Researcher: The target is an excisionase family DNA-binding protein from Actinomycetes: MTESEKRNTISVTRNTTLPPWLSPRELADHLGLPIQTVYRWNTTGDGPAMAKIGRHVRYRREDVDAWLTARVRSAAA

The starting nanobody is: QVQLQESGGGLVQAGGSLRLSCAVSGSISSNTIMGWYRQAPGKQREFVASIESDGSTYYRDSVKGRFTISRDNAKNTVYLQMNSLKPEDTAVYYCNALVPYDDDDDSVSFYWGQGTQVTVSS

Co-folded model of the target and the binder:
Amino acid sequence: MTESEKRNTISVTRNTTLPPWLSPRELADHLGLPIQTVYRWNTTGDGPAMAKIGRHVRYRREDVDAWLTARVRSAAA
Amino acid sequence: QVQLQESGGGLVQAGGSLRLSCAVSGSISSNTIMGWYRQAPGKQREFVASIESDGSTYYRDSVKGRFTISRDNAKNTVYLQMNSLKPEDTAVYYCNALVPYDDDDDSVSFYWGQGTQVTVSS
């Protein structure tokens, strides 16, 4: 457990291992947001990078983590 | 299956206005997001505006205040009113529907129209 995880692990994310690829539902649940917000990001382009595999939308864990990290730094600026 | 047909494109002088229409046929859900995208030659397709079933609207920053997306549910038609047009708005405009599946909210279909050309001359 890193120092950042000890300090603030329960606000938005839980100390759980994300799968290598997240579904829209898994992403919404991870962030504590309605799934409609994730659908909106698919349209507006505001969310993490997505892959469309047939009709399924998936998010690579690394892309979600990078996107979250950028938002933390953006809010501090 | 959803089909989208755009109309209303054309040539207009800078500062002018156009209204694009997107006729929607087929079954859509209450979670469907209707939208407009555009693509200029040699550029990536980019988001312009979207409207959700509850009436909420979202805009690309560069068109906010100039463009208005709206819907007429009786006619099953989505509109993009474009005012104060600039040469930078020149593109093929595409109607889009993001339709979540009823039985699998992890799945969506993206439907695209064939596009309508908008040309803004200086």
């Amino acid at each position: 457990m890193t120092e950042s995880e000890k300090r603030n692990t329960i606000s938005v994310t839980r100390n759980t291992t994300l799968p290598p690829w997240l579904s829209p539902r898994e992403l919404a649940d991870h962030l504590g947001l309605p799934i409609q917000t994730v659908y909106r990001w698919n349209t507006t382009g505001d969310g993490p990078a997505m892959a469309k595999i047939g009709r399924h939308v998936r998010y690579r864990r690394e892309d979600v983590d990078a996107w979250l990290t950028a938002r933390v730094r953006s809010a501090a600026a | 299956q959803v089909q989208l047909q755009e109309s209303g494109g054309g040539l207009v002088q800078a500062g002018g206005s156009l209204r694009l229409s997107c006729a929607v046929s087929g079954s859509i859900s209450s979670n469907t997001i209707m939208g407009w995208y555009r693509q200029a030659p040699g550029k990536q397709r980019e988001f312009v505006a979207s409207i959700e079933s509850d009436g909420s609207t979202y805009y690309r920053d560069s068109v906010k205040g100039r463009f208005t997306i709206s819907r007429d549910n009786a006619k099953n038609t989505v509109y993009l009113q474009m005012n104060s047009l600039k040469p930078e708005d020149t593109a093929v405009y595409y109607c889009n529907a993001l339709v979540p599946y009823d039985d699998d909210d992890d799945s969506v279909s993206f439907y695209w129209g064939q596009g309508t050309q908008v040309t803004v001359s200086s």

Where does it sit?

Modeller: Against the target's helical residues Ile35, Gln36, Tyr39, Arg40, Asn42, Thr43 and Thr44, with CDR3 reaching across to target Ser23 to Arg25 and Met50 to His56. Numbering is sequential along each chain, not an antibody scheme. Every structure and verdict here is computed, and none has been tested experimentally. Each design is compared with the parent, meaning the best so far.

Researcher: Is D105P, in CDR3, favourable or unfavourable for binding?

Modeller: Favourable, as predicted, and it enters the parent. Asp105 forms a salt bridge with target Arg25 and lies against Ile35. Proline gives up both but keeps the backbone hydrogen bond to target Tyr39. Lost contacts don't explain a gain, though proline may stiffen the loop usefully.

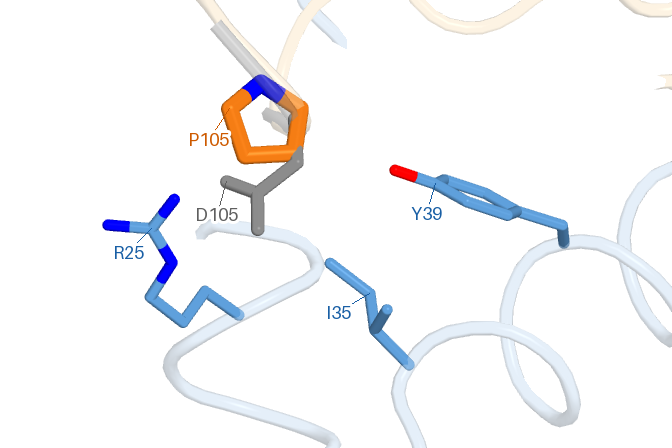
D105P beside target Arg25, Ile35 and Tyr39, with the old side chain gray, the new one orange and the target's residues blue. These views use one predicted model apiece and draw its polar contacts as dashes; a bond that most other predictions lack is treated as absent in the text.

Researcher: Should D104E with S107N, both in CDR3, go into affinity maturation?

Modeller: No; they are predicted to undermine binding. Asp104 only grazes target His56 in this parent, and the longer glutamate finds no lasting partner. Asn107 keeps serine's hydrogen bond to His56 but leans on that residue instead of target Arg55. Either substitution could be responsible.

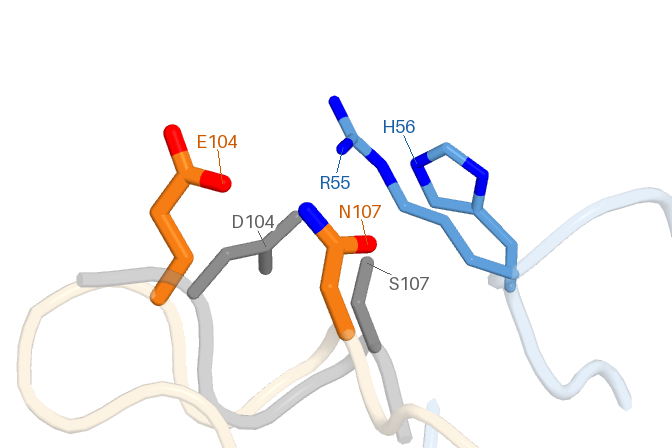
D104E and S107N near target Arg55 and His56.

Researcher: What is the net effect of M34I in CDR1 with S107A?

Modeller: A predicted gain, and both are carried forward. Neither side chain at 34 steadily touches the target. Ala107 loses the hydrogen bond to target His56 but nestles against it and Arg55. Meanwhile binder Asp104 picks up a hydrogen bond to His56, and binder Asn31 one to target Gln36. Alanine may free His56 for the aspartate, but the credit can't be divided.

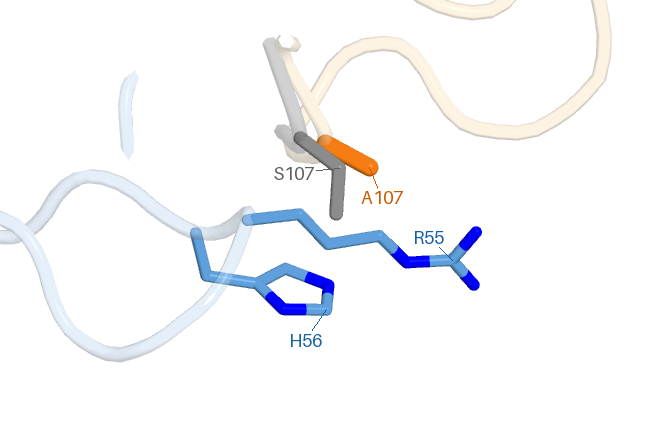
S107A beside target Arg55 and His56.

Researcher: Is D104Y with D106G, also in CDR3, favourable?

Modeller: Strongly unfavourable in the prediction, which yields no reliable complex. In the parent, Asp104 bonds to target His56, while Asp106 rests on Ser23 and Pro24 and hydrogen-bonds to Ser23 and the Arg25 backbone. Glycine has no side chain for that job, and tyrosine is far bulkier than aspartate.

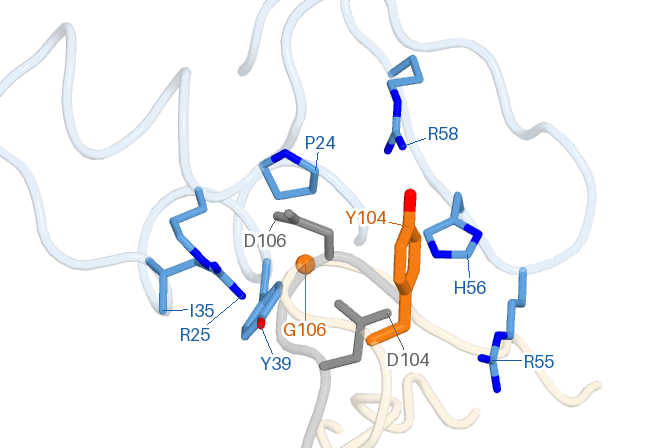
D104Y and D106G laid onto the parent's pose, near target Pro24, Arg25, Arg55 and His56.

Researcher: Should I33D in CDR1 and Y58L in CDR2 go forward?

Modeller: No; predicted binding is far worse, with no dependable placement. Ile33 sits against target Tyr39, Arg40 and Thr43, and Tyr58 lies along Arg40 and hydrogen-bonds to it. Burying a charge in isoleucine's place is plausibly costly, but leucine's share is unknown.

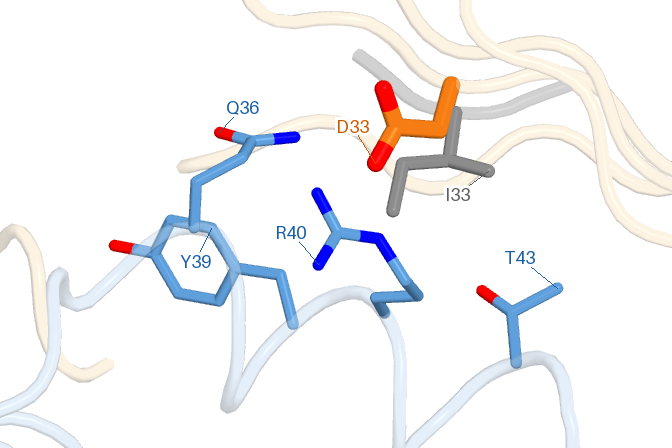
I33D laid onto the parent's pose, among target Gln36, Tyr39, Arg40 and Thr43.

Researcher: What is the net effect of N31S in CDR1?

Modeller: Essentially none is predicted, so Asn31 stays. Serine loses asparagine's side-chain hydrogen bond and packing with target Gln36, but keeps the backbone bond to it and still touches Tyr39. Those extra contacts appear dispensable.

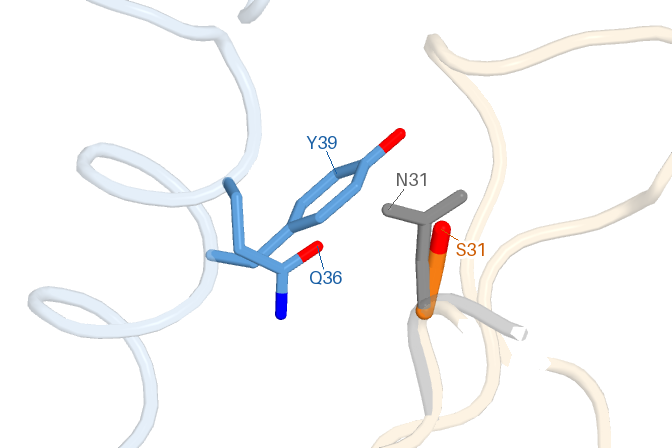
N31S beside target Gln36 and Tyr39.

Researcher: Is Y58T with V108A, in CDR3, favourable or unfavourable?

Modeller: Very unfavourable, by the prediction. Thr58 touches target Thr44 but loses both of tyrosine's interactions with Arg40. Ala108 keeps the backbone pairing with target Arg55 but loses valine's contact with Tyr39. Both side chains shrink, and either loss could matter.

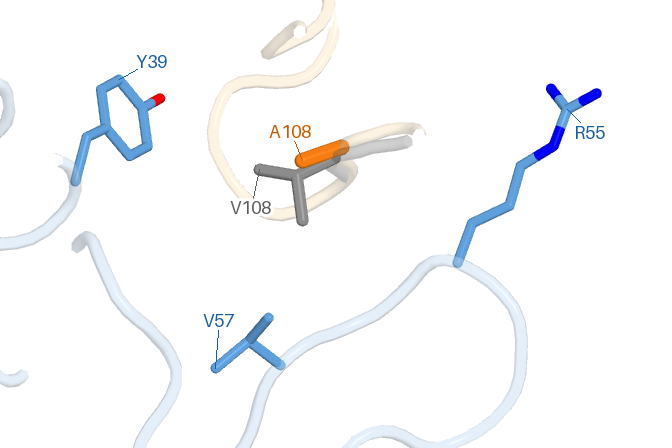
V108A near target Tyr39, Arg55 and Val57.

Researcher: Should D104L be included?

Modeller: No; it is expected to undermine binding badly. Leucine cannot make aspartate's hydrogen bond to target His56 and finds no stable contact instead. With target Arg55 nearby, this spot seems to suit a small acidic group.

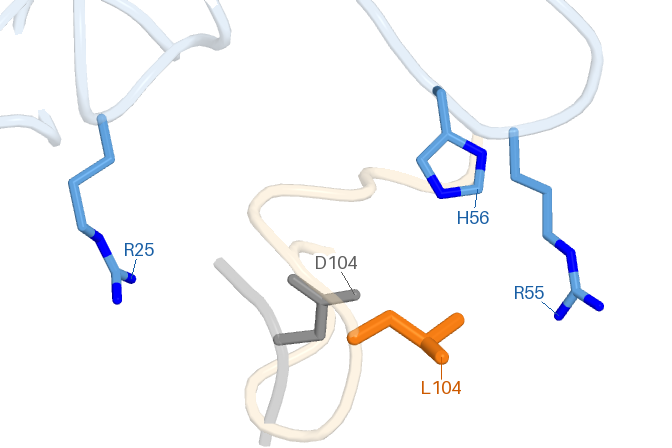
D104L near target Arg25, Arg55 and His56.

Researcher: What does P100I, in CDR3, do overall?

Modeller: It gives a net loss in predicted binding. Isoleucine still meets target Tyr39, as proline does, but binder Asn31 loses its backbone bond to Gln36 and its packing against Gln36 and Tyr39. The bulkier residue may displace the neighbouring CDR1.

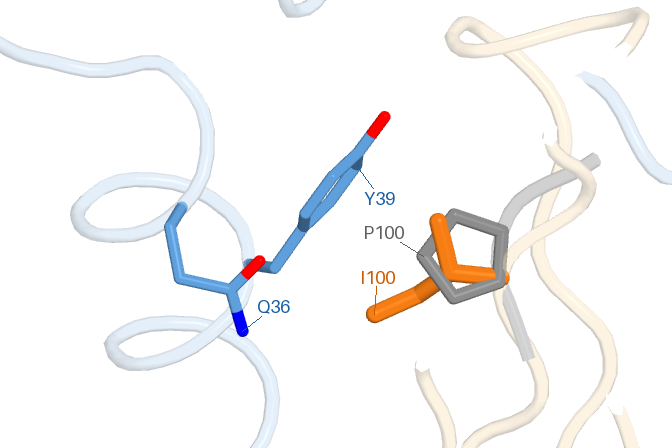
P100I beside target Gln36 and Tyr39.

Researcher: Is Y58Q favourable or unfavourable?

Modeller: Neither; it looks neutral in the model, and Tyr58 stays. Glutamine loses the hydrogen bond to target Arg40 but still lies against it, and also touches Thr44. Reaching Arg40, which threonine fails to do, may matter more than bonding to it.

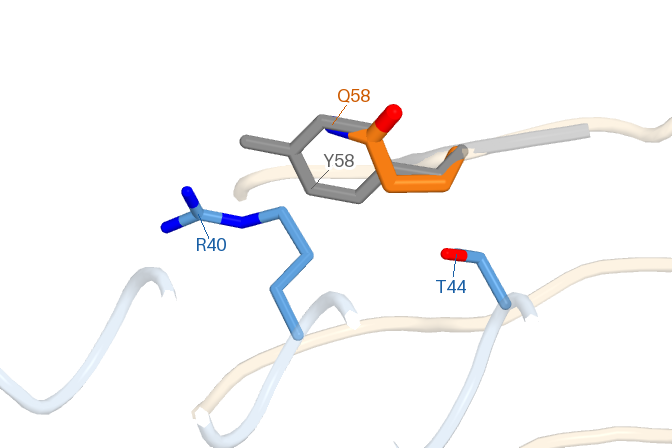
Y58Q beside target Arg40 and Thr44.

Researcher: Should P105L go into the maturation round?

Modeller: Optional; predicted binding is about the same, and the parent keeps proline. Leucine trades the contact proline now makes with target Arg25 for one with Ile35, and the backbone bond to Tyr39 persists. So rigidity is unlikely to be the whole reason proline beats aspartate; a nonpolar side chain may simply suit this spot.

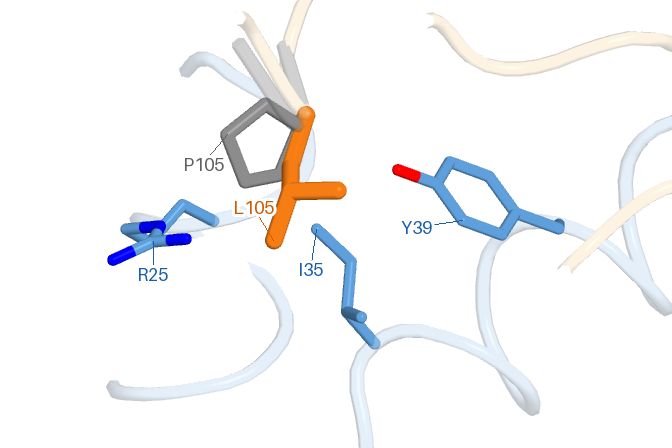
P105L among target Arg25, Ile35 and Tyr39.

Researcher: What is the net effect of D104Y alone?

Modeller: A large predicted loss. The hydrogen bond to target His56 goes, and the ring settles against nothing on the target. This substitution is damaging enough by itself that its earlier pairing says little about D106G.

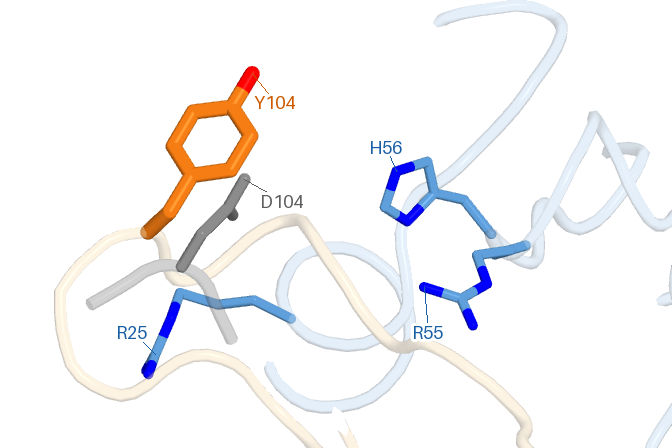
D104Y near target Arg25, Arg55 and His56.

Researcher: Is P100A with F110Q, also in CDR3, favourable?

Modeller: Unfavourable, the prediction says. Phe110 lies against target Met50 and Lys52, whereas glutamine merely brushes Asn42 and Lys52. Ala100 still touches target Tyr39, though binder Asn31 stops packing against Gln36. Losing the ring's nonpolar contact is a plausible cause, but it isn't isolated.

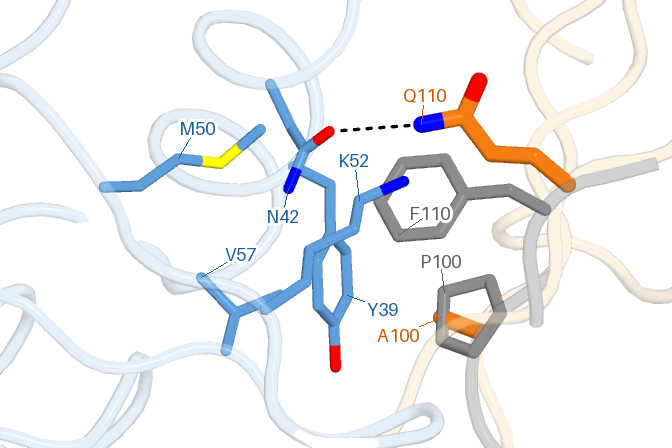
P100A and F110Q near target Tyr39, Asn42, Met50 and Lys52.

Researcher: Should T32V in CDR1 and E52T in CDR2 be taken forward?

Modeller: No; predicted binding falls sharply, and the model can't place the nanobody with confidence. Thr32 has no regular target contact, but Glu52 hydrogen-bonds to target Gln36 and forms a salt bridge with Arg40. Threonine is uncharged and probably too short to replace it, although valine could also disturb CDR1.

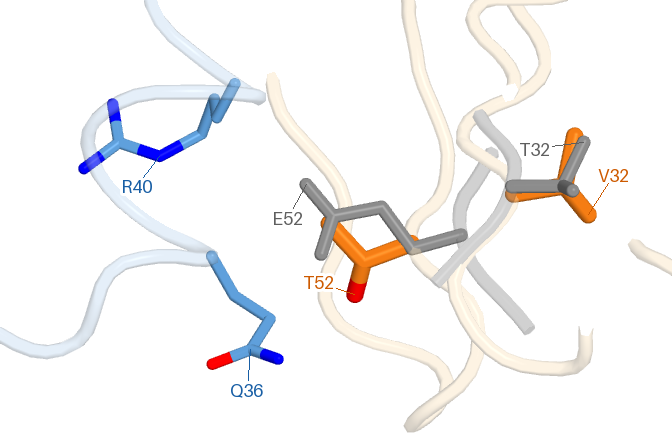
T32V and E52T near target Gln36 and Arg40.

Researcher: What is the net result of E52T with D106S?

Modeller: A large predicted loss, with no trustworthy pose. This removes the acid facing target Arg40 and the one beside Ser23 and Arg25. Both designs containing E52T fare badly, which casts suspicion on it without isolating it.

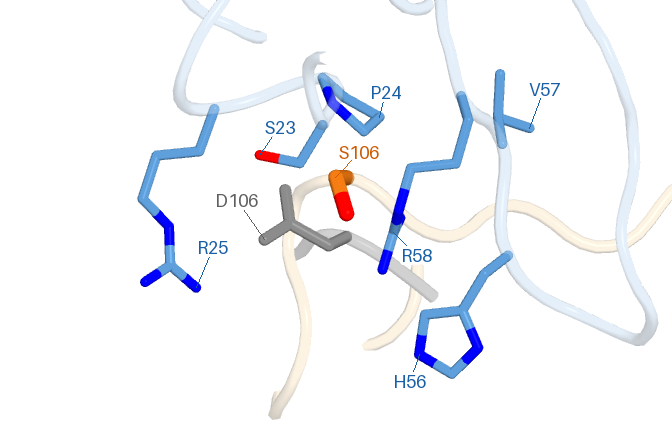
D106S laid onto the parent's pose, near target Ser23, Pro24 and Arg25.

Researcher: Is S50R, in CDR2, favourable or unfavourable?

Modeller: Strongly unfavourable in the model, which finds no convincing complex. Ser50 only just reaches target Thr43 and Thr44. Arginine probably crowds that space and brings a positive charge close to target Arg40. A lightly contacting residue need not have room to grow.

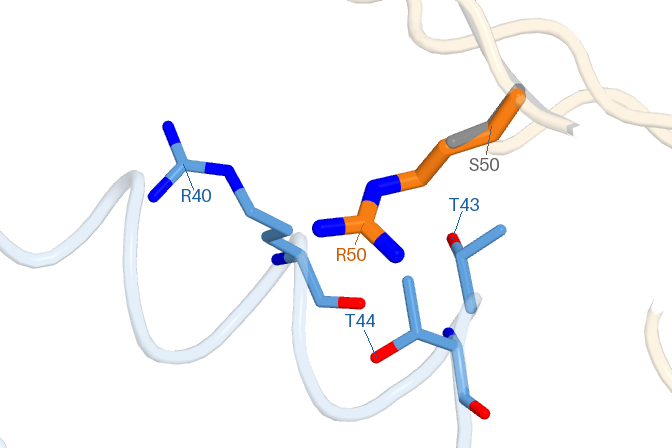
S50R laid onto the parent's pose, near target Arg40, Thr43 and Thr44.

Researcher: Should L98I with V108A, both in CDR3, go into the round?

Modeller: No; they are predicted to harm binding greatly, leaving the pose uncertain. In the parent, Leu98 contacts target Tyr39 and Asn42, and Val108 also contacts Tyr39. Branching nearer the backbone at 98 while trimming 108 may spoil the fit around that ring.

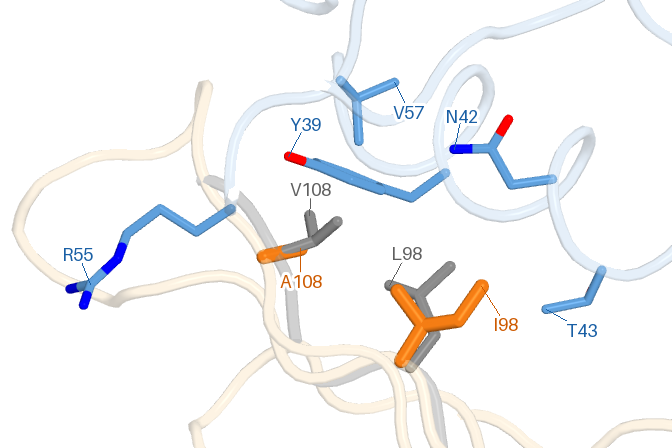
L98I and V108A near target Tyr39, Asn42, Thr43 and Arg55.

Researcher: What is the net effect of D104Y with D106N?

Modeller: A large predicted loss, without a credible placement. Tyrosine replaces the aspartate that bonds to target His56, and asparagine removes the charge beside Ser23 and Arg25. Since D104Y alone is so damaging, asparagine's effect remains unknown.

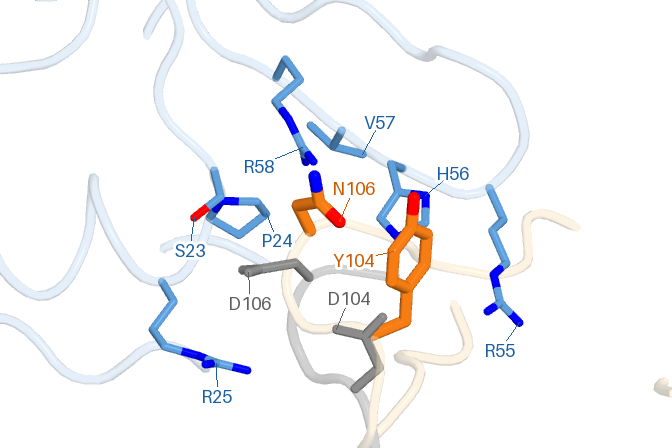
D104Y and D106N laid onto the parent's pose, near target Ser23, Arg25, Arg55 and His56.

Researcher: Is L98Q with V108A favourable or unfavourable?

Modeller: Favourable in the prediction, and both enter the parent. Gln98 keeps leucine's packing against target Tyr39 and Asn42, and adds hydrogen bonds to Asn42, Thr43 and the Tyr39 backbone. Ala108 loses contact with Tyr39, but its backbone still pairs with target Arg55 and now bonds to Lys52. V108A also appears in two much poorer designs, so its partner matters. Glutamine's amide probably suits these polar neighbours, though neither substitution is seen alone.

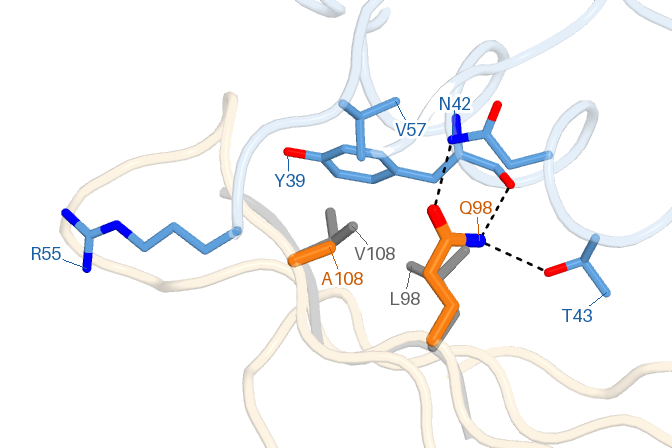
L98Q and V108A near target Tyr39, Asn42, Thr43 and Arg55.

Researcher: Which design is best overall?

Modeller: That one, carrying M34I, L98Q, D105P, S107A and V108A. It has a confidently modelled interface and is predicted to bind far better than the start: QVQLQESGGGLVQAGGSLRLSCAVSGSISSNTIIGWYRQAPGKQREFVASIESDGSTYYRDSVKGRFTISRDNAKNTVYLQMNSLKPEDTAVYYCNAQVPYDDDPDAASFYWGQGTQVTVSS

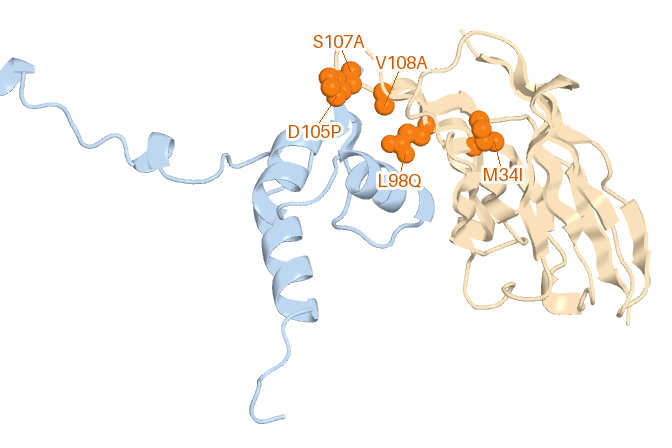
The whole final complex, with the target pale blue, the binder pale orange and side chains that differ from the start as orange spheres.

Researcher: What does this target want from a binder?

Modeller: The predictions favour close packing around target Tyr39, edged with polar partners. Binder Ile33 and Pro100 cover that ring, while Gln98, alongside Ala108, supplies hydrogen bonds to the adjacent helix surface. Framework Tyr37 and Phe47 rest on target Thr43. Facing target Arg40, they favour Glu52 and a residue at 58 long enough to reach it, tyrosine or glutamine.

Further along CDR3, they favour aspartate at 104, which in the final model bonds to target His56 and forms a salt bridge with Arg55. Proline or leucine suits 105, and alanines fit at 107 and 108, with the latter's backbone pairing with the target. Asp106, beside target Ser23, and Phe110, against Met50, Lys52 and Val57, look worth keeping, though they, like Ile33 and Glu52, are only ever changed in pairs.

The clearest things to avoid, on these predictions, are leucine or tyrosine at 104, arginine at 50 and isoleucine at 100.